Designing an antibody against an Acinetobacter regulator of ribonuclease activity B domain-containing protein

Target sequence: MQNEIDEASTLNTLNRMSNAGLDLTQPRLFDFQLWLPNQGAAIQISQEVFNMGFKASIYQDDEDRSWTCECSKVIIPSFENVIEIERKLHFLAQSYDGYSDGFGTMG

Starting antibody variable domains: VH: QVQLQQSGSELVRPGASVKLSCKASGYTFTSYPMHWVKQRPGQGLEWIGTIFTRIGRTYYDEKFKNKATLTVDTSSSTAFMQLSSLTSEDSAVYFCTRHSFGEDGDYFIFYWGQGTLVTVSA VL: QAVVTQESALTTSPGETVTLTCRSSTGAVAYDHFVNWVQEKPDHFFTGLIGDATNRVPGVPARFSGSLIGHKAALTITGAQTEDESVYFCALVSPFSVVFGGGTKLTVL

Folding the sequences together gives this model.
């Protein structure tokens, strides 16, 4: 019912990135993943995240026919900034019966 | 074939409200947002607002936030626009047009309804 | 709020090449938007011609082409025909808003 962002998990992920040598005080391209139950949801949410400044792509999971919207933006990835983004994306995804499904960076 | 069939013309009095419809066929209605556009003679086109048809979220141009209300009925694949507190300035042709976003990376407004004429007459 | 400016009217002749332009008061037309060109034929018949500045809508004649020139968008009709006499609108499109230009009336004599 209430799917809140797990702040401890986010902090742990950012700490692991920092411990692996990423400088999280600098702008970096971050990818945020949203899980969606169907294509229609994925198409429309990908257009809404454009208004939030994201580049979006969508694809279907081969195994369970669910969809993913991958939202990419250059950010300074402080804990506060990442949590704010995760909460906004999660709230949006819940409107489409989906949820925020993690984040990462490729460098 | 994608079609947007709009409701018939309206003759209404100042101060009244009117509800226009746009019935979609030939595609999955809840996959694409719908724009509404106003055309007054000699004044070009004005974007009124956009409705995200799957969840009903709306965005309006500032000029129309207190004039237009966009809704959908997903079971009938129909978008609606209600115009309130009508004045002579609201006399215009109103269009629905389907917004597209897809693998082509394009944002197209190439599917248009035929328009609904609203005439506000004292 | 952006103001999108187009020529109000242009005149050409059958067989000639004519170019319509579109610019934004806030900068380059394609920076934050997808440029569309839309044709209005008599009796309020609207059809899309060009999306994302250069992409011709399927079924649109090849004589219509779109381009970006500096900060402007352009619609070029190579070898204009009498049926091309229409009003042409430039639109700056995003997922949640559209800003239209004033339209260019093209006369083909």
């Amino acid at each position: 019912m209430q799917n809140e962002i797990d702040e401890a998990s986010t902090l742990n992920t950012l700490n692991r990135m920092s411990n692996a040598g990423l400088d999280l005080t600098q702008p970096r391209l971050f990818d945020f993943q949203l899980w969606l139950p169907n294509q229609g949801a994925a198409i429309q949410i990908s257009q809404e995240v454009f208004n939030m400044g994201f580049k979006a792509s969508i694809y279907q999971d081969d195994e369970d026919r669910s969809w993913t919207c991958e939202c990419s933006k250059v950010i300074i990835p402080s804990f506060e900034n990442v949590i704010e983004i995760e909460r906004k994306l999660h709230f949006l995804a819940q409107s489409y019966d989906g949820y925020s499904d993690g984040f990462g960076t490729m460098g | 074939q994608v079609q947007l069939q709009q409701s018939g013309s309206e003759l209404v009095r100042p101060g009244a409200s009117v509800k226009l419809s746009c019935k979609a066929s030939g595609y999955t209605f809840t996959s694409y947002p719908m724009h509404w556009v106003k055309q007054r003679p000699g004044q070009g086109l004005e974007w009124i607002g956009t409705i995200f048809t799957r969840i009903g979220r709306t965005y309006y141009d500032e000029k129309f936030k207190n004039k237009a209300t966009l809704t959908v009925d997903t079971s009938s694949s129909t978008a609606f626009m209600q115009l309130s507190s009508l004045t002579s300035e609201d006399s215009a042709v109103y269009f629905c047009t389907r917004h597209s976003f897809g693998e082509d990376g394009d944002y197209f407004i190439f599917y248009w309804g035929q328009g609904t004429l609203v005439t506000v007459s004292a | 709020q952006a103001v999108v400016t187009q020529e109000s009217a242009l005149t050409t002749s059958p067989g000639e090449t004519v170019t319509l332009t579109c610019r934004s008061s806030t900068g380059a037309v394609a920076y934050d938007h997808f440029v569309n060109w839309v044709q209005e034929k008599p009796d309020h018949f609207f059809t899309g011609l060009i999306g994302d500045a250069t992409n011709r809508v399927p079924g649109v004649p090849a004589r219509f082409s779109g381009s970006l020139i500096g900060h402007k968008a352009a619609l070029t009709i190579t070898g204009a025909q009498t049926e091309d006499e229409s009003v042409y609108f430039c639109a700056l499109v995003s997922p949640f808003s559209v800003v239209f230009g004033g339209g260019t009336k093209l006369t083909v004599l």

All structures and binding effects described here come from computation rather than measurement.

What happens with methionine in place of H:Phe52 and proline in place of H:Ile55? (H: and L: mark the antibody's heavy and light chains, each numbered sequentially; unprefixed residues are the target's.) Computed binding goes up, and this mutant becomes the current lead. In CDR-H2, methionine keeps phenylalanine's contact with Glu48 but not Gln44, while proline keeps isoleucine's contact with Tyr96 but not Ser95. L:Phe34 also leaves Phe50. These losses do not explain the gain, and neither substitution can be credited alone.

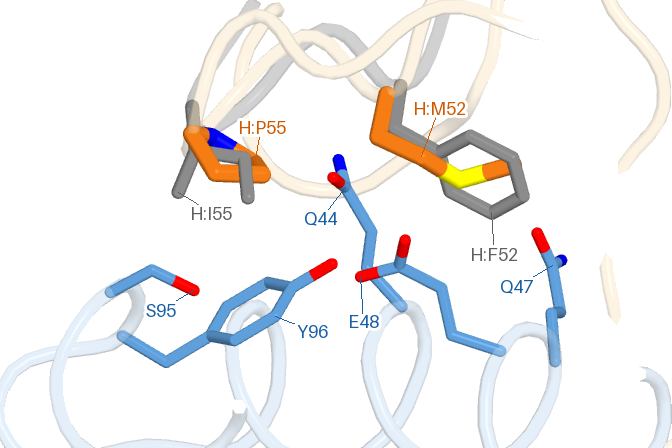
H:Met52 and H:Pro55 near Gln44, Glu48, Ser95 and Tyr96, with old side chains gray, new ones orange and target residues blue. These views use one predicted model apiece and draw its polar contacts as dashes; some don't hold up in repeat predictions, and the text doesn't count them.

What about aspartate in place of H:Ser31, in CDR-H1? Predicted affinity is about the same, so the current lead stays. Serine only grazes Gly40, Ile43 and Gln44, whereas aspartate rests against Gly40, which offers no complementary charge.

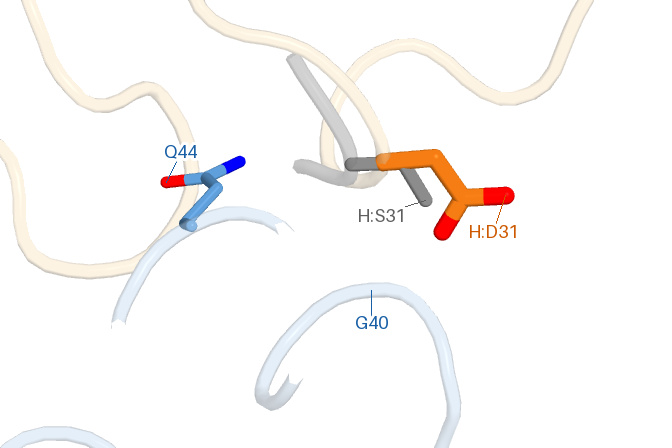
Aspartate in place of H:Ser31, with Gly40 and Gln44.

How does the antibody fare with serine in place of both H:Thr30 and H:Arg54? The pair is predicted to be tolerated, with no gain, and is not kept. Both positions retain their backbone hydrogen bonds to Gln44, which need no particular side chain. H:Ser54 still touches Tyr96 but loses arginine's contact with Ala41 and salt bridge to Asp97. New contacts, L:Phe34 with Phe50 and L:Phe96 with Glu48, may compensate.

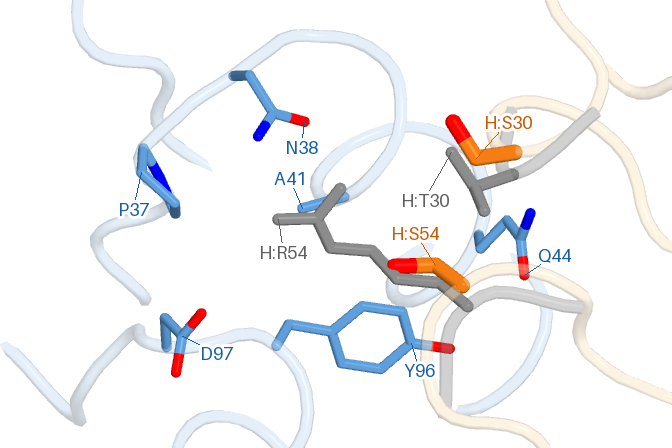
H:Ser30 and H:Ser54, with Ala41, Gln44, Tyr96 and Asp97.

What does methionine in place of H:Thr53 do? Computed binding goes down sharply, and the mutant cannot be placed reliably on the target. Threonine hydrogen-bonds to Gln44 through both backbone and side chain. Methionine is longer and has no hydroxyl, so it probably cannot reproduce that pairing.

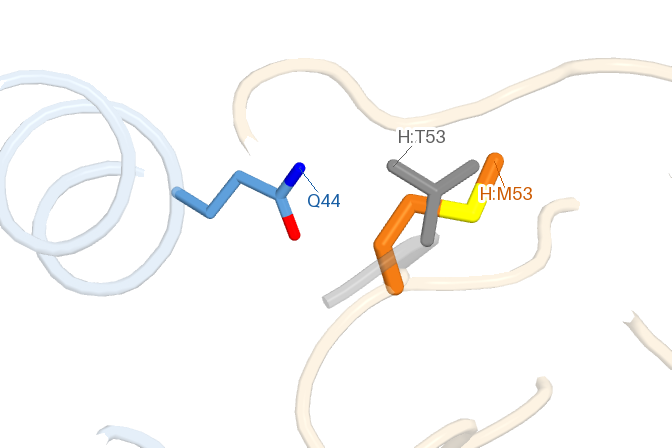
Methionine in place of H:Thr53, overlaid on the earlier pose beside Gln44.

And arginine in place of H:Pro55? This is predicted to be severely damaging, leaving the binding orientation uncertain. Proline lies against the ring of Tyr96, and a long, charged side chain may not fit where a compact, nonpolar one does.

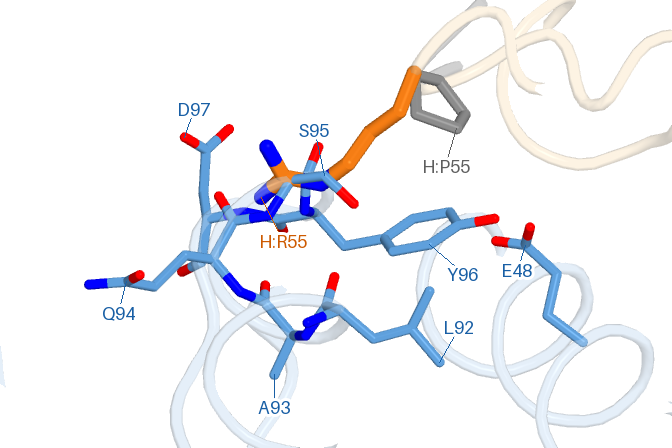
Arginine in place of H:Pro55, overlaid on the earlier pose near Glu48, Ser95 and Tyr96.

What follows from combining threonine in place of H:Pro33, tryptophan in place of H:Tyr59, methionine in place of H:Phe101 and histidine in place of H:Tyr107? The set is predicted to destabilize the complex greatly, and no dependable model emerges. In the current lead, H:Pro33 and the CDR-H3 residues H:Phe101 and H:Tyr107 all meet Gln47, H:Phe101 also touches Ile43, and H:Tyr59 hydrogen-bonds to Glu48. Reshaping Gln47's surroundings or removing that tyrosine's hydroxyl could each be responsible.

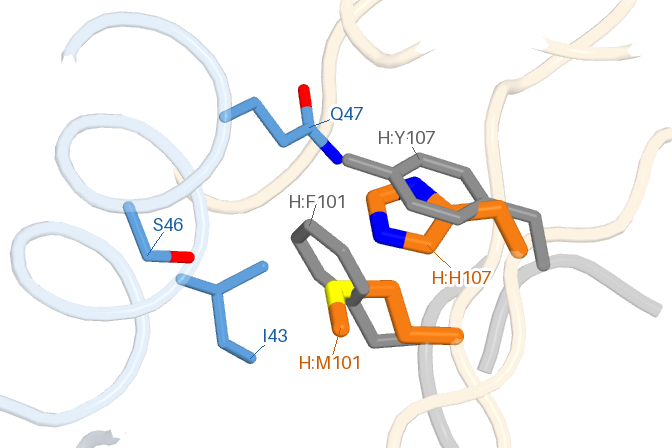
H:Met101 and H:His107, overlaid on the earlier pose with Ile43, Ser46 and Gln47.

What if we put glycine in place of H:Arg57 and leucine in place of L:Phe96? Predicted affinity decreases steeply, with no trustworthy arrangement of the complex. The arginine forms a salt bridge with Glu48 and a hydrogen bond with Ser95, and glycine can supply neither side-chain interaction. That is a plausible cause, although the change to L:Phe96, which rests on Asn51, may contribute.

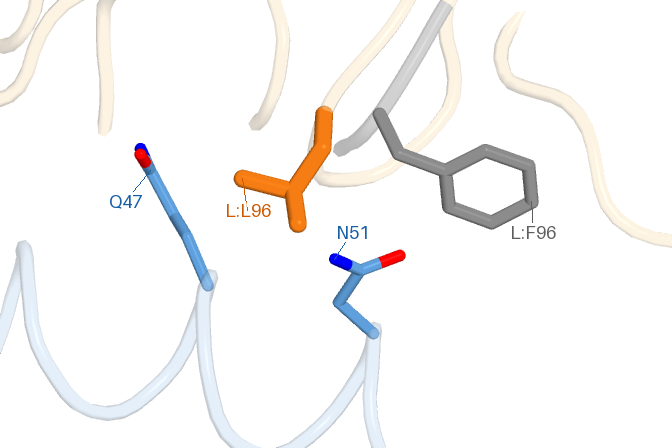
Leucine in place of L:Phe96, overlaid on the earlier pose with Gln47 and Asn51.

How about serine in place of H:Pro33 with glutamine in place of H:Thr53? Computed binding falls a long way, and the antibody's position is unresolved. Proline's ring, which meets Gln47, is gone, and glutamine, though polar, may be too long to copy threonine's bonding to Gln44. Either change could account for the drop.

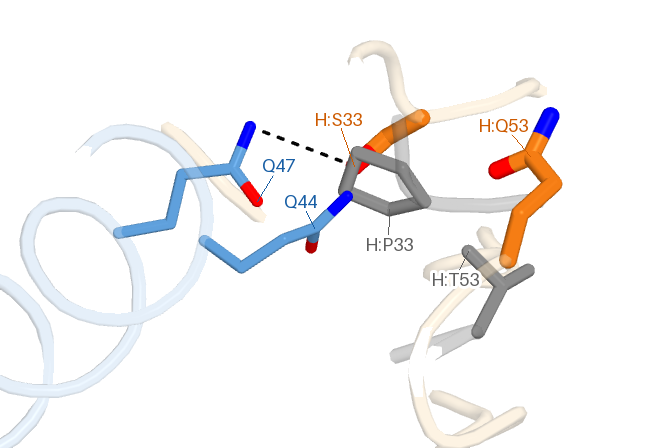
H:Ser33 and H:Gln53, with Gln44 and Gln47.

What does valine in place of H:Pro55 bring? It is predicted to be advantageous, and this mutant becomes the current lead. Both residues contact Tyr96, so no new partner explains the gain. Valine is still compact and nonpolar, and may fit the ring better or free the loop from proline's backbone constraint.

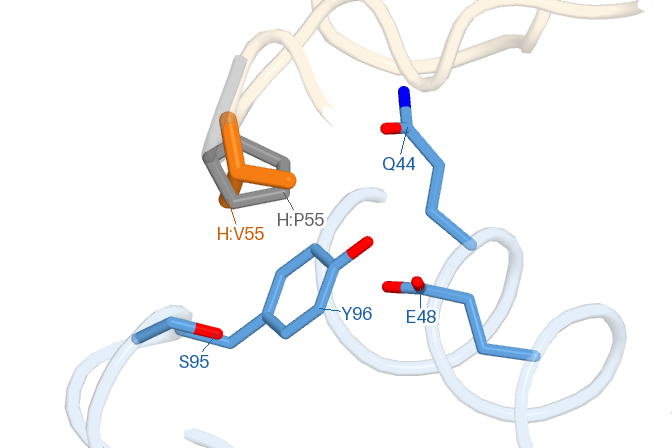
Valine in place of H:Pro55, with Gln44, Glu48, Ser95 and Tyr96.

What is the effect of serine in place of H:His35? Computed binding hardly moves, and the substitution is left behind. This CDR-H1 histidine merely brushes Gln47, and serine makes no lasting contact, suggesting there is little to lose here.

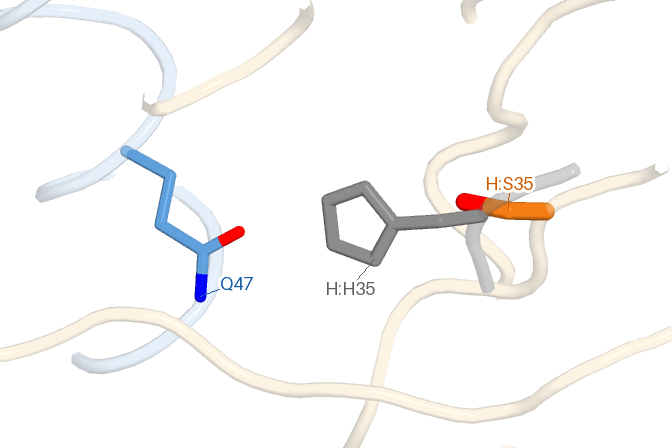
Serine in place of H:His35, with Gln47.

What happens when aspartate in place of H:Ser31 accompanies glycine in place of L:Ser94? Predicted affinity increases, and both enter the current lead. Aspartate again meets Gly40. In CDR-L3, serine's packing against Phe50 gives way to glycine's faint contact with Phe50 and Asn51. Elsewhere, H:Phe101 gains Ser46 and L:Pro95 loses Gln47. Aspartate alone was neutral in an earlier background, so the benefit probably involves glycine, perhaps by letting its loop resettle.

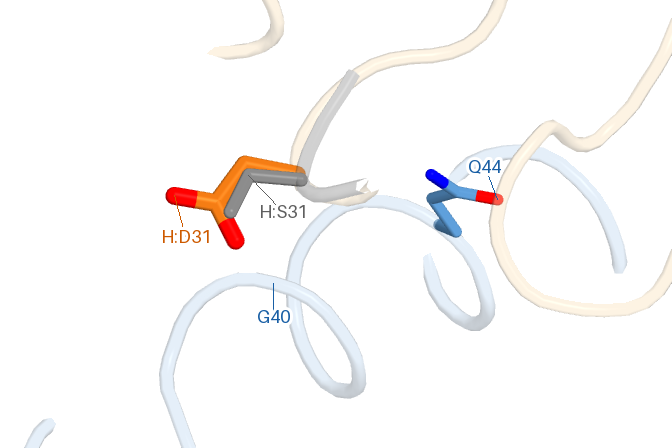
Aspartate in place of H:Ser31, beside Gly40 and Gln44.

And glycine in place of L:Phe96? This is predicted to stabilize the complex, and it is carried forward. The ring's packing against Asn51 is exchanged for a backbone hydrogen bond to the same residue. Removing the side chain may let the loop approach that polar amide more closely.

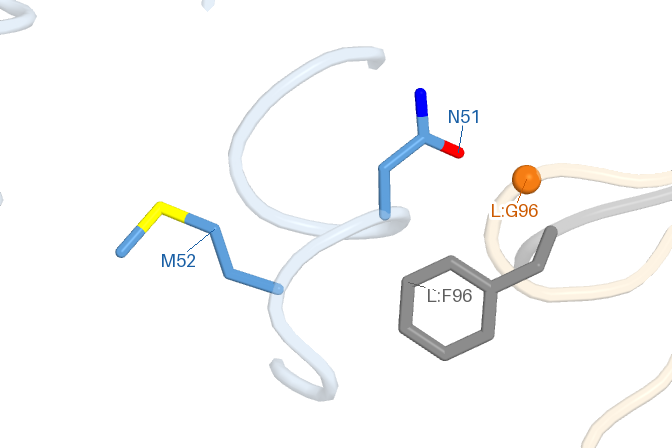
Glycine in place of L:Phe96, with Asn51 and Met52.

What about tyrosine in place of H:Thr53? Computed binding goes down drastically, and no credible complex is found. Tyrosine has a hydroxyl, but on the far end of a bulky ring, probably misplaced for threonine's bond to Gln44. Like methionine and glutamine, it appears too large for the position.

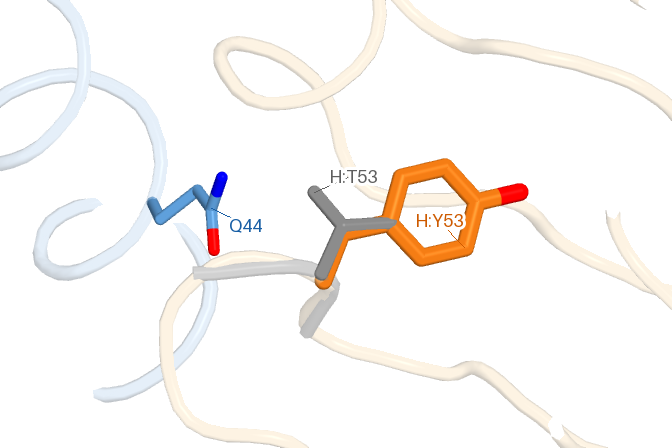
Tyrosine in place of H:Thr53, overlaid on the earlier pose beside Gln44.

What comes of serine in place of H:Thr30, lysine in place of H:Ser100, glycine in place of L:Phe34 and tyrosine in place of L:Gly94? Predicted affinity increases, making this mutant the current lead. H:Ser30 preserves the backbone bond to Gln44, H:Lys100 has no persistent target contact, and L:Tyr94, like glycine, only skims Phe50 and Asn51. In CDR-L1, L:Gly34 gives up Phe50, which L:Val93 now touches. H:Phe101 trades Ser46 for Ile43 and Ile58, while H:His99 leaves Gln47. Better hydrophobic packing may underlie the gain, but no single substitution can claim it.

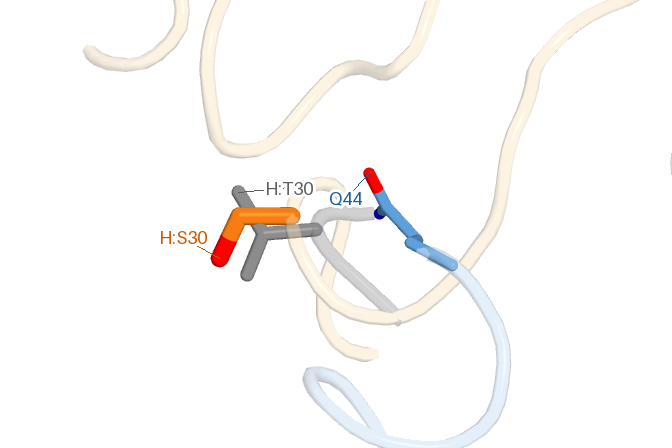
Serine in place of H:Thr30, with Gln44.

How does a mutant fare with glycine in place of H:Ser30, serine in place of H:Asp31, valine in place of H:Pro33 and histidine in place of L:Gly96? The combination is predicted to be highly damaging, and the antibody sits differently on the target. The old residues engage Gln44, Gly40 and Asn51. Now H:Ser31 hydrogen-bonds to Glu70, H:Val33 leans on Met106, and H:Gly30 and L:His96 graze Met106 and Gly107, respectively. These contacts apparently make poor replacements, though which substitution drives the shift is unclear.

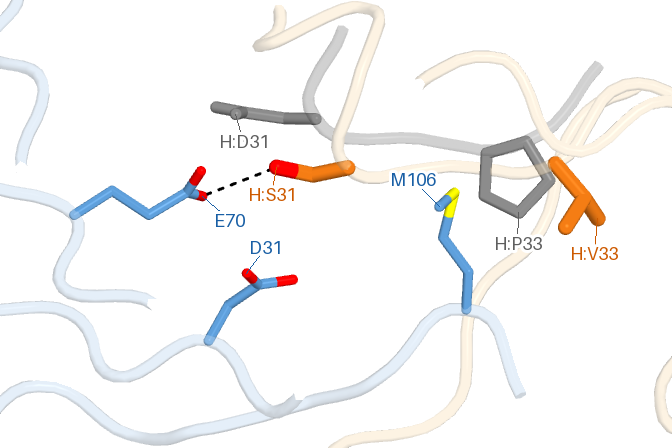
H:Ser31 and H:Val33 with the target's Asp31, Glu70 and Met106, the old antibody overlaid on the new pose.

What does arginine in place of H:Glu103 do? Computed binding goes down, and the current lead stays. Neither side chain holds a contact with the target, but L:Pro95 loses Phe50. The charge reversal in CDR-H3 may act indirectly; the contacts do not show how.

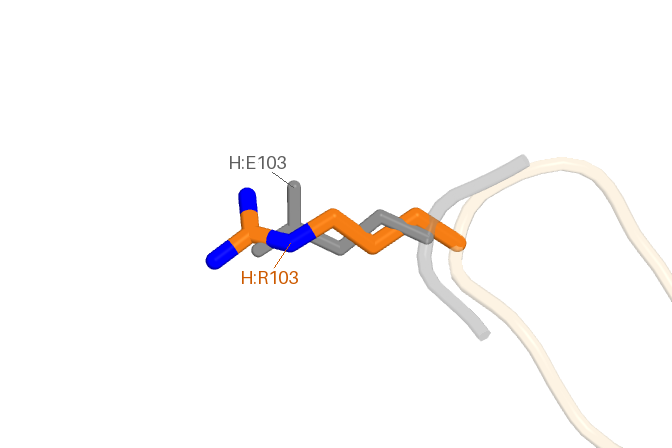
Arginine in place of H:Glu103, with no target residue close enough to draw.

The best design overall carries H:Ser30, H:Asp31, H:Met52, H:Val55, H:Lys100, L:Gly34, L:Tyr94 and L:Gly96. Its predicted affinity is far above the starting antibody's, and its interface is modelled with confidence.

Final sequences: VH: QVQLQQSGSELVRPGASVKLSCKASGYTFSDYPMHWVKQRPGQGLEWIGTIMTRVGRTYYDEKFKNKATLTVDTSSSTAFMQLSSLTSEDSAVYFCTRHKFGEDGDYFIFYWGQGTLVTVSA VL: QAVVTQESALTTSPGETVTLTCRSSTGAVAYDHGVNWVQEKPDHFFTGLIGDATNRVPGVPARFSGSLIGHKAALTITGAQTEDESVYFCALVYPGSVVFGGGTKLTVL

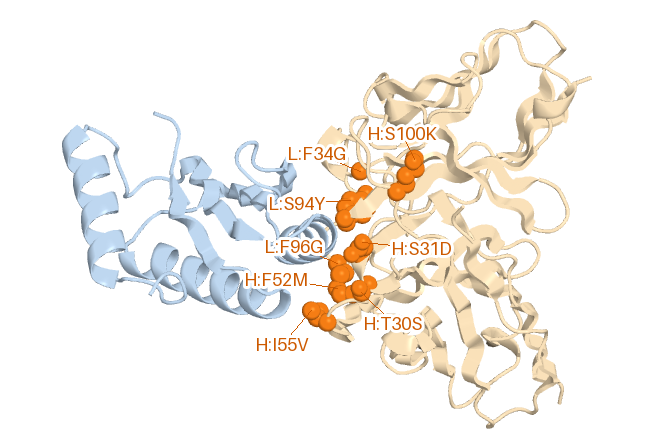
The final complex, with the target pale blue, the antibody pale orange and side chains that differ from the start as orange spheres.

What, then, does this target want? The predictions favor a grip on the helix running from Gly40 to Asn51. Gln44 takes backbone hydrogen bonds from H:Ser30, H:Thr53 and H:Arg54, plus another from the short, polar side chain of H:Thr53. Glu48 pairs with the positive charge of H:Arg57 and the hydroxyl of H:Tyr59, while Asn51 suits the backbone of L:Gly96. Nonpolar side chains complete the interface: compact H:Val55 on Tyr96, flexible H:Met52 along Gln44, Gln47 and Glu48, aromatic H:Phe101 against Ile43, Ile58 and Trp67, and L:Val93 and L:Pro95 on Phe50.

The predictions argue against larger residues at H:53 and arginine at H:55 or H:103. They also favor keeping H:Pro33, H:Arg57, H:Tyr59 and H:Phe101, with less certainty, because these are only ever changed alongside other residues.